Client: The target is a peptidase from Propionibacteriales: MTRHRDRHGRGRRGPMAVPTDPKVPVLRTRRERFDDIALGIVTEIDGRWQSRLGLIEYAVEESPDIPKDWTVEDHIPLGSLERGSGAKPARLVIYRRPIEHRCHTRSEVEAMVLMVVVEQVADLLGIDAEDVDPRYQP

The starting minibinder is: MRRRRRRRRSRFLFFEVEVDPDDLGEVLREVYERLYRLLSERYGLSDEEIRRALAAFFRRLLRAIRRSSGRIYRVPVEFEAR

Predicted complex (target, then binder):
């Protein structure tokens, strides 16, 4: 009887006929699923570079704000980076709707979110994106 | 109605917690106080919002501690803010 075996006969975390918080059903909205993907990717990259990054606020927003002087040559960003100052953390933003519009599968969303996060972490660190994460493919 | 969408900006902040098994209670209390102050002062969250975020954070942290014999854990705090 080991730690993870008590699972009522299920695998690890088991397919969860799971006790959930009673107020939250097992179904997830599209936004919640995106946030889970983003959190997972951010967790991996932040953990890898934590000694050099300091505190970063990661955010998921639906869409970027489009400046009034926007032109057709200004692409719709998939993310943005605000550098920190003093005690204010840097802020790394991932834009959900532009990413979802370009993706059809969960795997594609994961790849695009990874690309966005890696590019911005690379910018913060002043190194090449390939050096941040070898999965990066432009 | 559309203003509601702007208040749904998810945020993730990662906290590194070094666990001393002889002092776990004090470590948890200190992390709680630091995170509470940060969320209140930097992000303007209400007491209810903070308690909800920290409840989820500590649930995640304690689960990580039980699954690992490590000393250092990096765990996200999730919340919504402008």
């Amino acid at each position: 009887m080991t730690r993870h075996r008590d699972r009522h006969g299920r695998g690890r975390r088991g397919p969860m006929a799971v006790p959930t918080d009673p107020k939250v059903p097992v179904l997830r909205t599209r936004r919640e699923r995106f946030d889970d993907i983003a959190l997972g990717i951010v967790t991996e990259i932040d953990g890898r570079w934590q000694s050099r990054l300091g505190l970063i606020e990661y955010a998921v927003e639906e869409s970027p704000d489009i400046p009034k002087d926007w032109t057709v040559e200004d692409h719709i960003p998939l993310g943005s980076l605000e550098r920190g100052s003093g005690a204010k953390p840097a802020r790394l933003v991932i834009y959900r709707r532009p990413i979802e519009h370009r993706c059809h599968t969960r795997s594609e969303v994961e790849a695009m979110v990874l690309m966005v996060v890696v590019e911005q972490v690379a910018d913060l660190l002043g190194i090449d994106a390939e050096d941040v994460d070898p999965r990066y493919q432009p | 109605m559309r203003r509601r969408r702007r208040r749904r900006r998810s945020r993730f902040l990662f906290f590194e917690v070094e666990v001393d098994p002889d002092d776990l209670g004090e470590v948890l209390r200190e992390v709680y106080e630091r995170l509470y102050r940060l969320l209140s002062e930097r992000y303007g969250l209400s007491d209810e919002e903070i308690r909800r975020a920290l409840a989820a954070f500590f649930r995640r942290l304690l689960r990580a501690i039980r699954r690992s014999s490590g000393r250092i854990y990096r765990v996200p705090v999730e919340f919504e803010a402008r």

Consultant: Every structure and binding outcome here is computed by prediction, and none is measured.

Client: Predict the consequence of the binder mutations F12V+R42A for target engagement.

Consultant: Probably weaker engagement. The mutant trades an aromatic ring on the first strand for a small branched side chain and removes a positive charge from the first helix. Neither it nor the start has a reliable pose, so contacts cannot say which mutation matters.

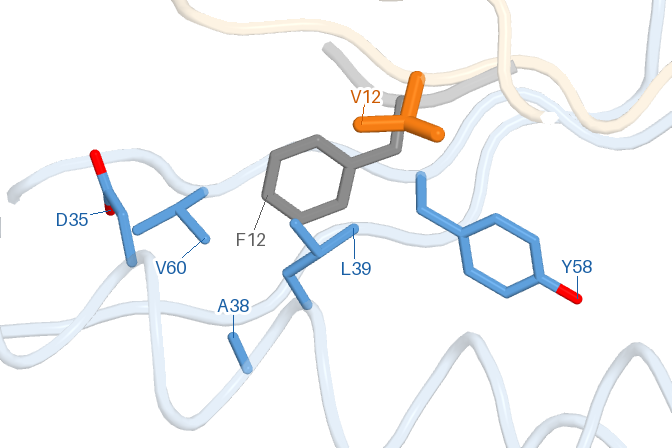
F12V near target L39, Y58 and V60, with the old side chain gray, the new one orange and target residues blue. Only one of the repeated predictions is pictured each time, with dashes for its possible hydrogen bonds; only those that persist from model to model count as bonds in the text.

Client: Would you expect F14Y to loosen this binder's hold on the target?

Consultant: Yes, it is predicted to loosen. Tyrosine adds a hydroxyl to this first-strand ring, which could be costly if buried without a partner. With the pose still uncertain, that is only a guess.

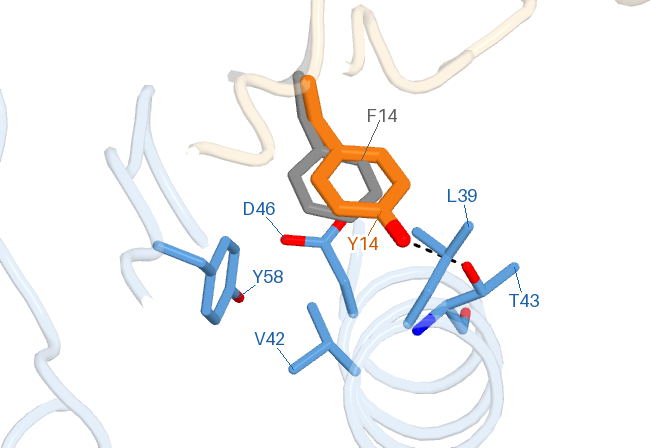
F14Y near target V42, T43, D46 and Y58, with the old binder laid onto the new pose.

Client: Could F12M cost the binder some of its grip?

Consultant: Yes, the predicted grip loosens. Methionine is hydrophobic but flexible, and lacks a flat ring. There is no dependable pose to inspect, though this mutation alone suggests that position 12 needs more than a greasy side chain.

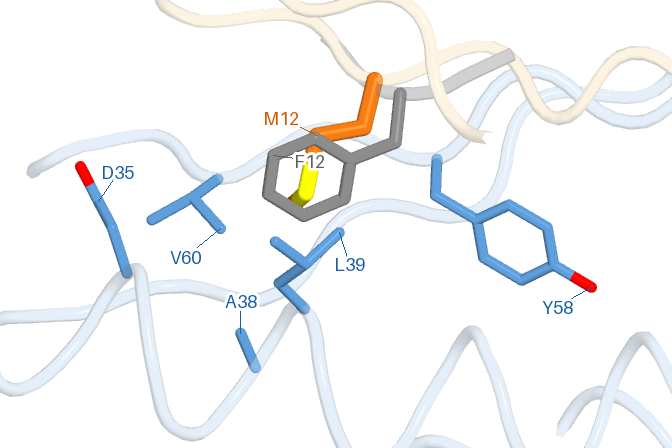
F12M beside target A38, L39, Y58 and V60.

Client: Does F14I hurt binding?

Consultant: No, predicted binding is essentially unchanged, and the start remains the best design so far. The placement is still unresolved. Since isoleucine is tolerated and tyrosine is not, staying nonpolar may matter more here than being aromatic.

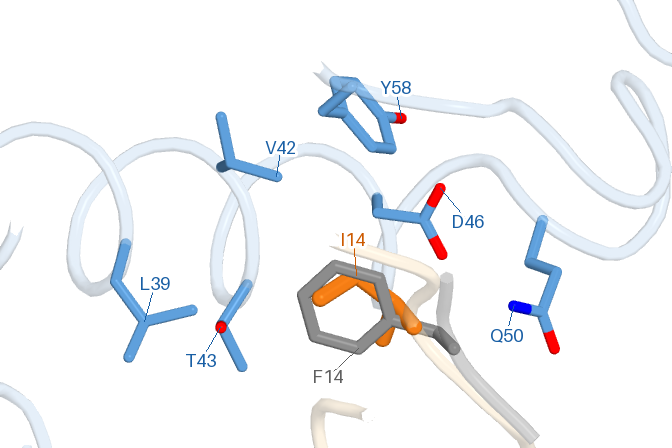
F14I beside target V42, T43, D46 and Y58.

Client: Suppose R74S were present. Would this become a poorer binder?

Consultant: Yes, a poorer one in the prediction. A long, positive loop residue becomes short and neutral. Its reach or charge may be useful, but no trustworthy contacts are available to confirm that.

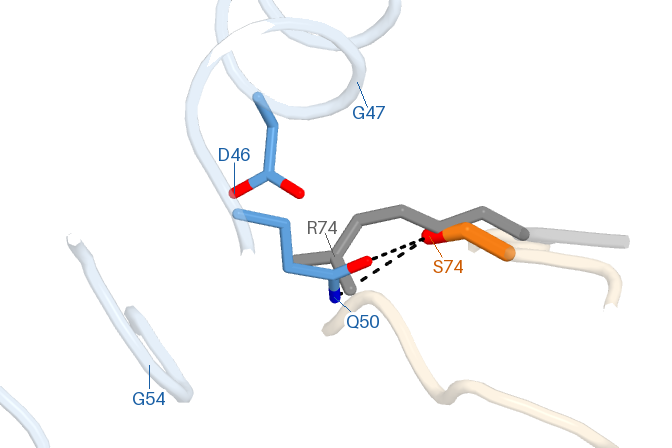
R74S near target D46, Q50 and G54.

Client: What would R7L+L24P do to target engagement?

Consultant: Probably strengthen it, and this mutant becomes the best design so far. A credible pose now appears, yet neither the binder's L7, in a loop, nor its P24, in the first helix, keeps steady contact with the target. Proline might help set the start of that helix, but the contacts do not explain the gain or separate the mutations.

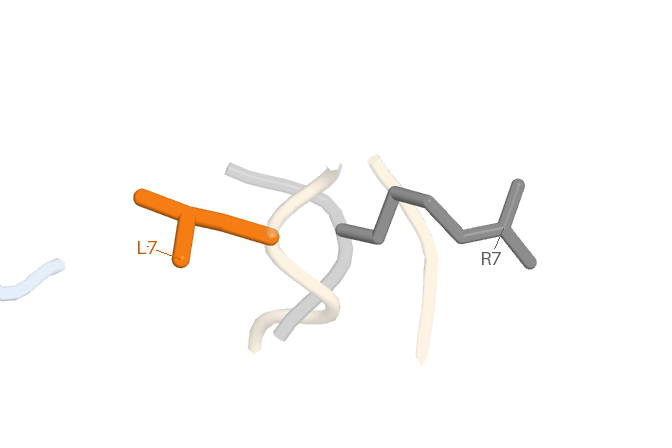
R7L, with no target residue close enough to be drawn.

Client: Would you expect L13A to loosen the hold?

Consultant: Yes, the modelled hold loosens. In the best design so far, the binder's L13 extends from the first strand to rest against target L55 and E57. With alanine the pose becomes uncertain, presumably because a methyl group cannot cover that surface.

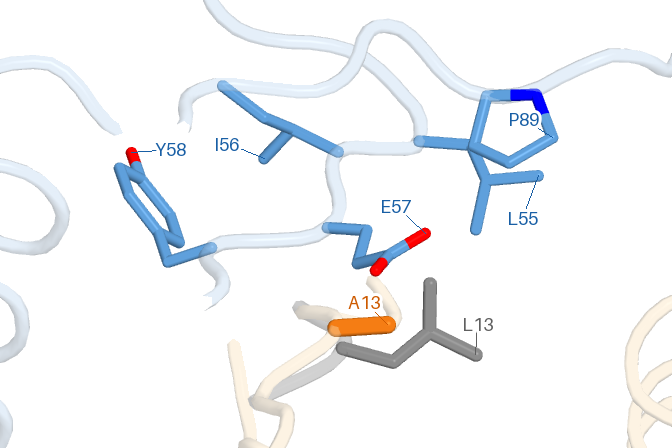
L13A near target L55 and E57, with the mutant laid onto the earlier design's pose.

Client: Could R9H+F12L cost it some grip?

Consultant: Yes, the predicted grip loosens greatly, and the pose is no longer reliable. The binder's R9 forms a salt bridge with target E61, though it also lies near the positive R91. Its F12 nestles against target L39, Y58 and V60, with a backbone hydrogen bond to Y58. Histidine is shorter and mostly neutral, and leucine lacks the ring, so either could contribute.

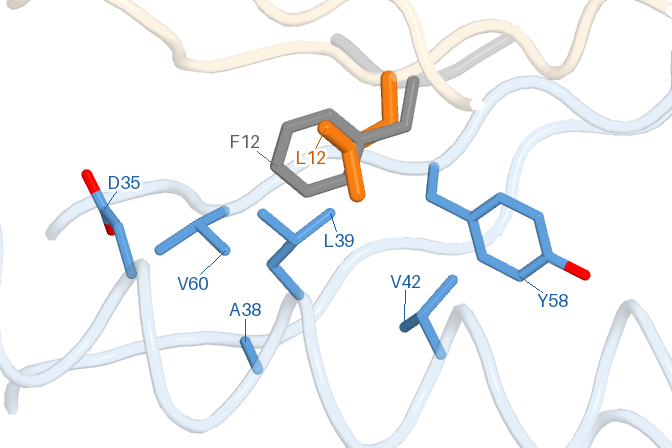
F12L beside target L39, Y58 and V60.

Client: Does L13G hurt binding?

Consultant: Yes, it is predicted to hurt badly, more than alanine does, and again leaves no clear pose. Glycine removes the entire side chain that meets target L55 and E57. It also makes the backbone more flexible, which may unsettle the binder's strand.

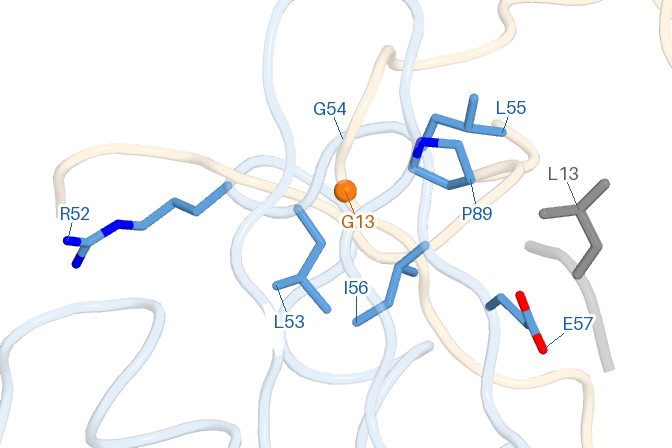
L13G near target L55 and E57, with the mutant laid onto the earlier design's pose.

Client: Suppose L7R+S10A were present. Would the binder be poorer?

Consultant: No, it is predicted to be better, and both mutations carry forward. The restored R7 touches target E62, though it approaches the like-charged R31. On the first strand, binder position 10 gives up a hydrogen bond to target D35, but alanine sits against D35 and V60 and keeps the backbone bond to V60.

The binder's R9 gains a salt bridge to D35 and moves up against R31, losing its packing on E61. Also lost are binder F14's backbone bond to target I56 and binder E80's salt bridge to R31. With so much shifting, neither mutation can take the credit, but leucine at 7 appears dispensable.

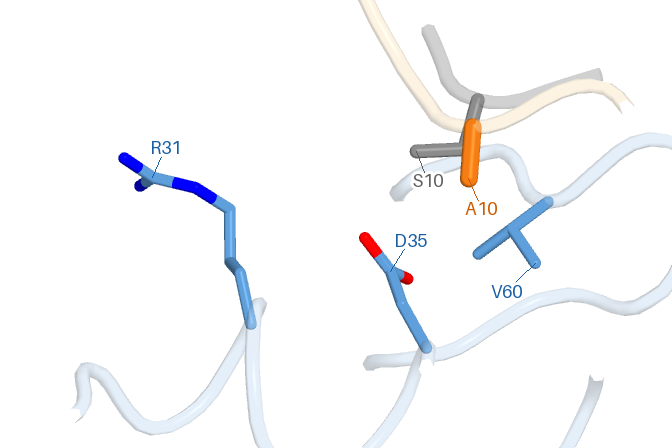
S10A beside target R31, D35 and V60.

Client: Predict how R11V affects engagement.

Consultant: Probably stronger engagement, making this the best design so far. The binder's R11, on the first strand, has salt bridges to target E57 and E61, a hydrogen bond to the V60 backbone and contact with A59, but it lies near the positive R91. Valine only leans on E57.

Binder R9 now pairs with E57 and lies along E61, itself nearing R91, while R7 and R9 both leave target R31. Plausibly valine suits the strand and lets a neighbor take over the charge pairing with less crowding of positive groups.

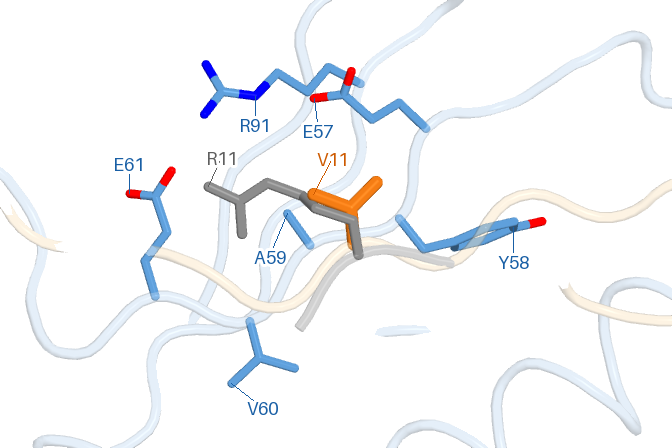
R11V beside target E57, A59, E61 and R91.

Client: Would you expect E16N to loosen the hold?

Consultant: No, the predicted hold tightens, and N16 is kept. This binder loop residue only grazes target Q50 before and after, so the contacts offer little explanation. Shedding a negative charge might help against a generally acidic target.

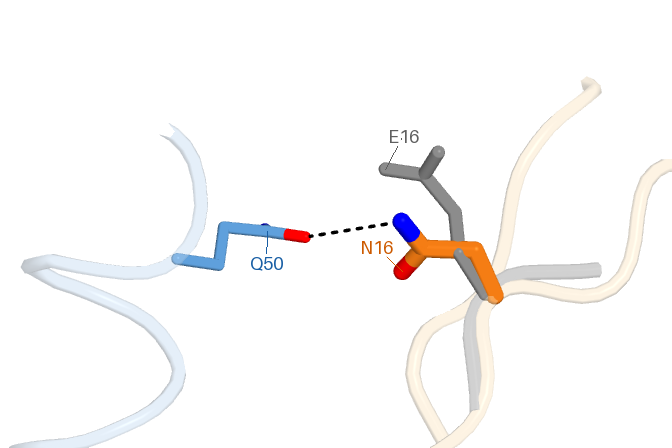
E16N near target Q50.

Client: Could F14P+R74Y cost the binder some grip?

Consultant: Yes, a great deal in the prediction, and the pose becomes doubtful. The binder's F14 lies against target V42, T43, D46 and Y58, while its R74 forms a salt bridge with D46 and touches Q50. Proline removes the aromatic ring and the backbone NH used in strand pairing, and tyrosine removes the charge. Both are plausible causes, and this mutant cannot separate them.

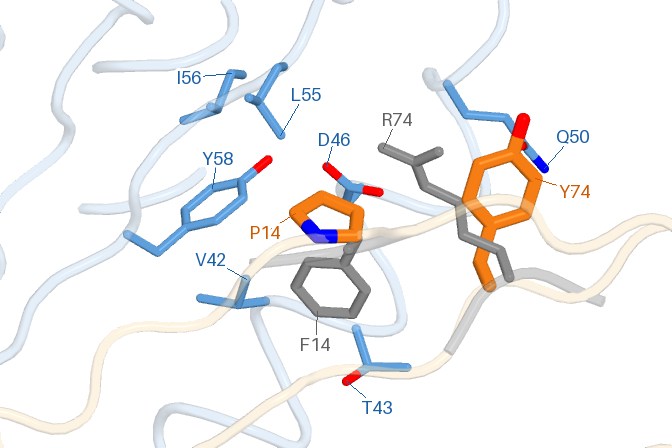
F14P+R74Y near target V42, D46, Q50 and Y58, with the mutant laid onto the earlier design's pose.

Client: Does A56E+E78I hurt binding?

Consultant: No, it is predicted to help, and both mutations stay. Binder position 56, in the second helix, makes no lasting target contact in either form. On the second strand, the binder's E78 sits near target D36, negative against negative, whereas I78 packs against target L39. Exchanging repulsion for hydrophobic contact is the likelier explanation, though neither mutation is tested alone.

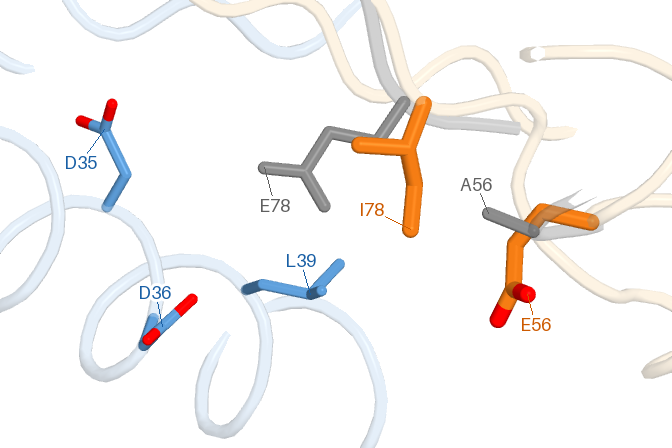
A56E+E78I, with target D35, D36 and L39 drawn.

Client: Suppose R8K were present. Would that make a poorer binder?

Consultant: No, it is expected to be about as good, so the best design so far keeps R8. This loop arginine just brushes target R31, while lysine reaches it through a backbone hydrogen bond. The charge is conserved, and the new bond brings no evident benefit.

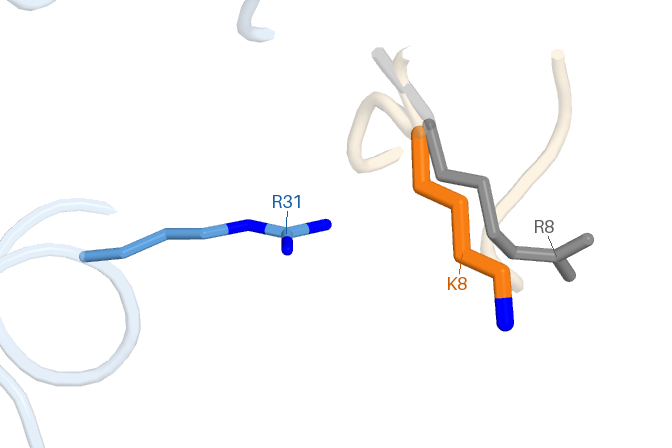
R8K near target R31.

Client: What consequence would I72G+R74Q have for engagement?

Consultant: Probably weaker engagement, so neither is kept. The binder's loop residue I72 has only a glancing contact with target Q50, which glycine loses. Its R74 touches target D46, Q50 and L53, forming a salt bridge to D46 and hydrogen bonds to the L53 and G54 backbone. Glutamine instead hydrogen-bonds to D46 and the T43 backbone. Losing arginine's charge and reach would fit the result for R74S, though glycine may also loosen the loop.

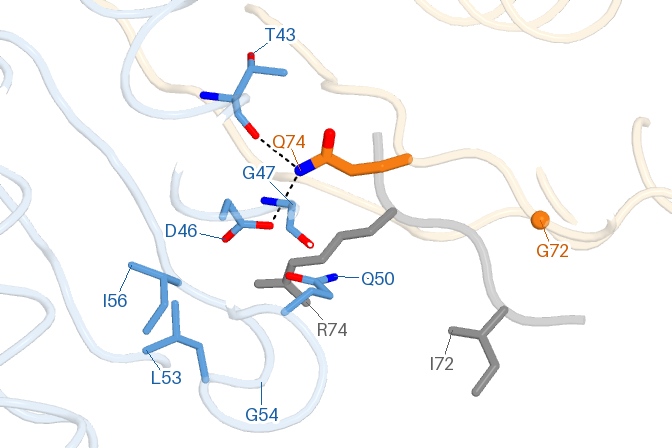
I72G+R74Q near target T43, D46, Q50, L53 and G54.

Client: Which design is best overall?

Consultant: The one carrying S10A+R11V+E16N+L24P+A56E+E78I, which has a confident modelled interface and is predicted to bind far better than the start: MRRRRRRRRAVFLFFNVEVDPDDPGEVLREVYERLYRLLSERYGLSDEEIRRALAEFFRRLLRAIRRSSGRIYRVPVIFEAR

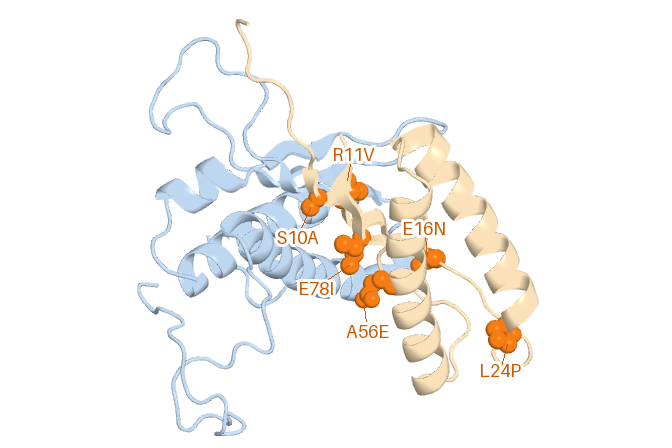
The whole final complex, with the target pale blue, the binder pale orange and side chains that differ from the start as orange spheres.

Client: What does this target want from a binder?

Consultant: The predictions favor a strand that pairs with the target's own, with backbone bonds from binder A10, F12 and F14 to target V60, Y58 and I56. On one face, they favor phenylalanine at 12, against target A38, L39, Y58 and V60, and a bulky nonpolar residue at 14, against V42, T43, D46 and Y58. On the other, they favor leucine at 13 over target L55 and E57, and valine rather than arginine at 11. Binder P76 and I78 extend the hydrophobic cover of target L39, and N16 hydrogen-bonds to the Q50 backbone.

Complementary charges surround this core in the model: binder R6 with target E61 and D65, R9 with E57 and E61, R74 with D46, and E80 with R31.

The predictions argue against shrinking position 13, replacing the ring at 12, adding a hydroxyl at 14 or giving up arginine at 74. More tentatively, since the evidence comes from paired mutations, they also disfavor proline within the pairing strand and a negative charge facing target D36.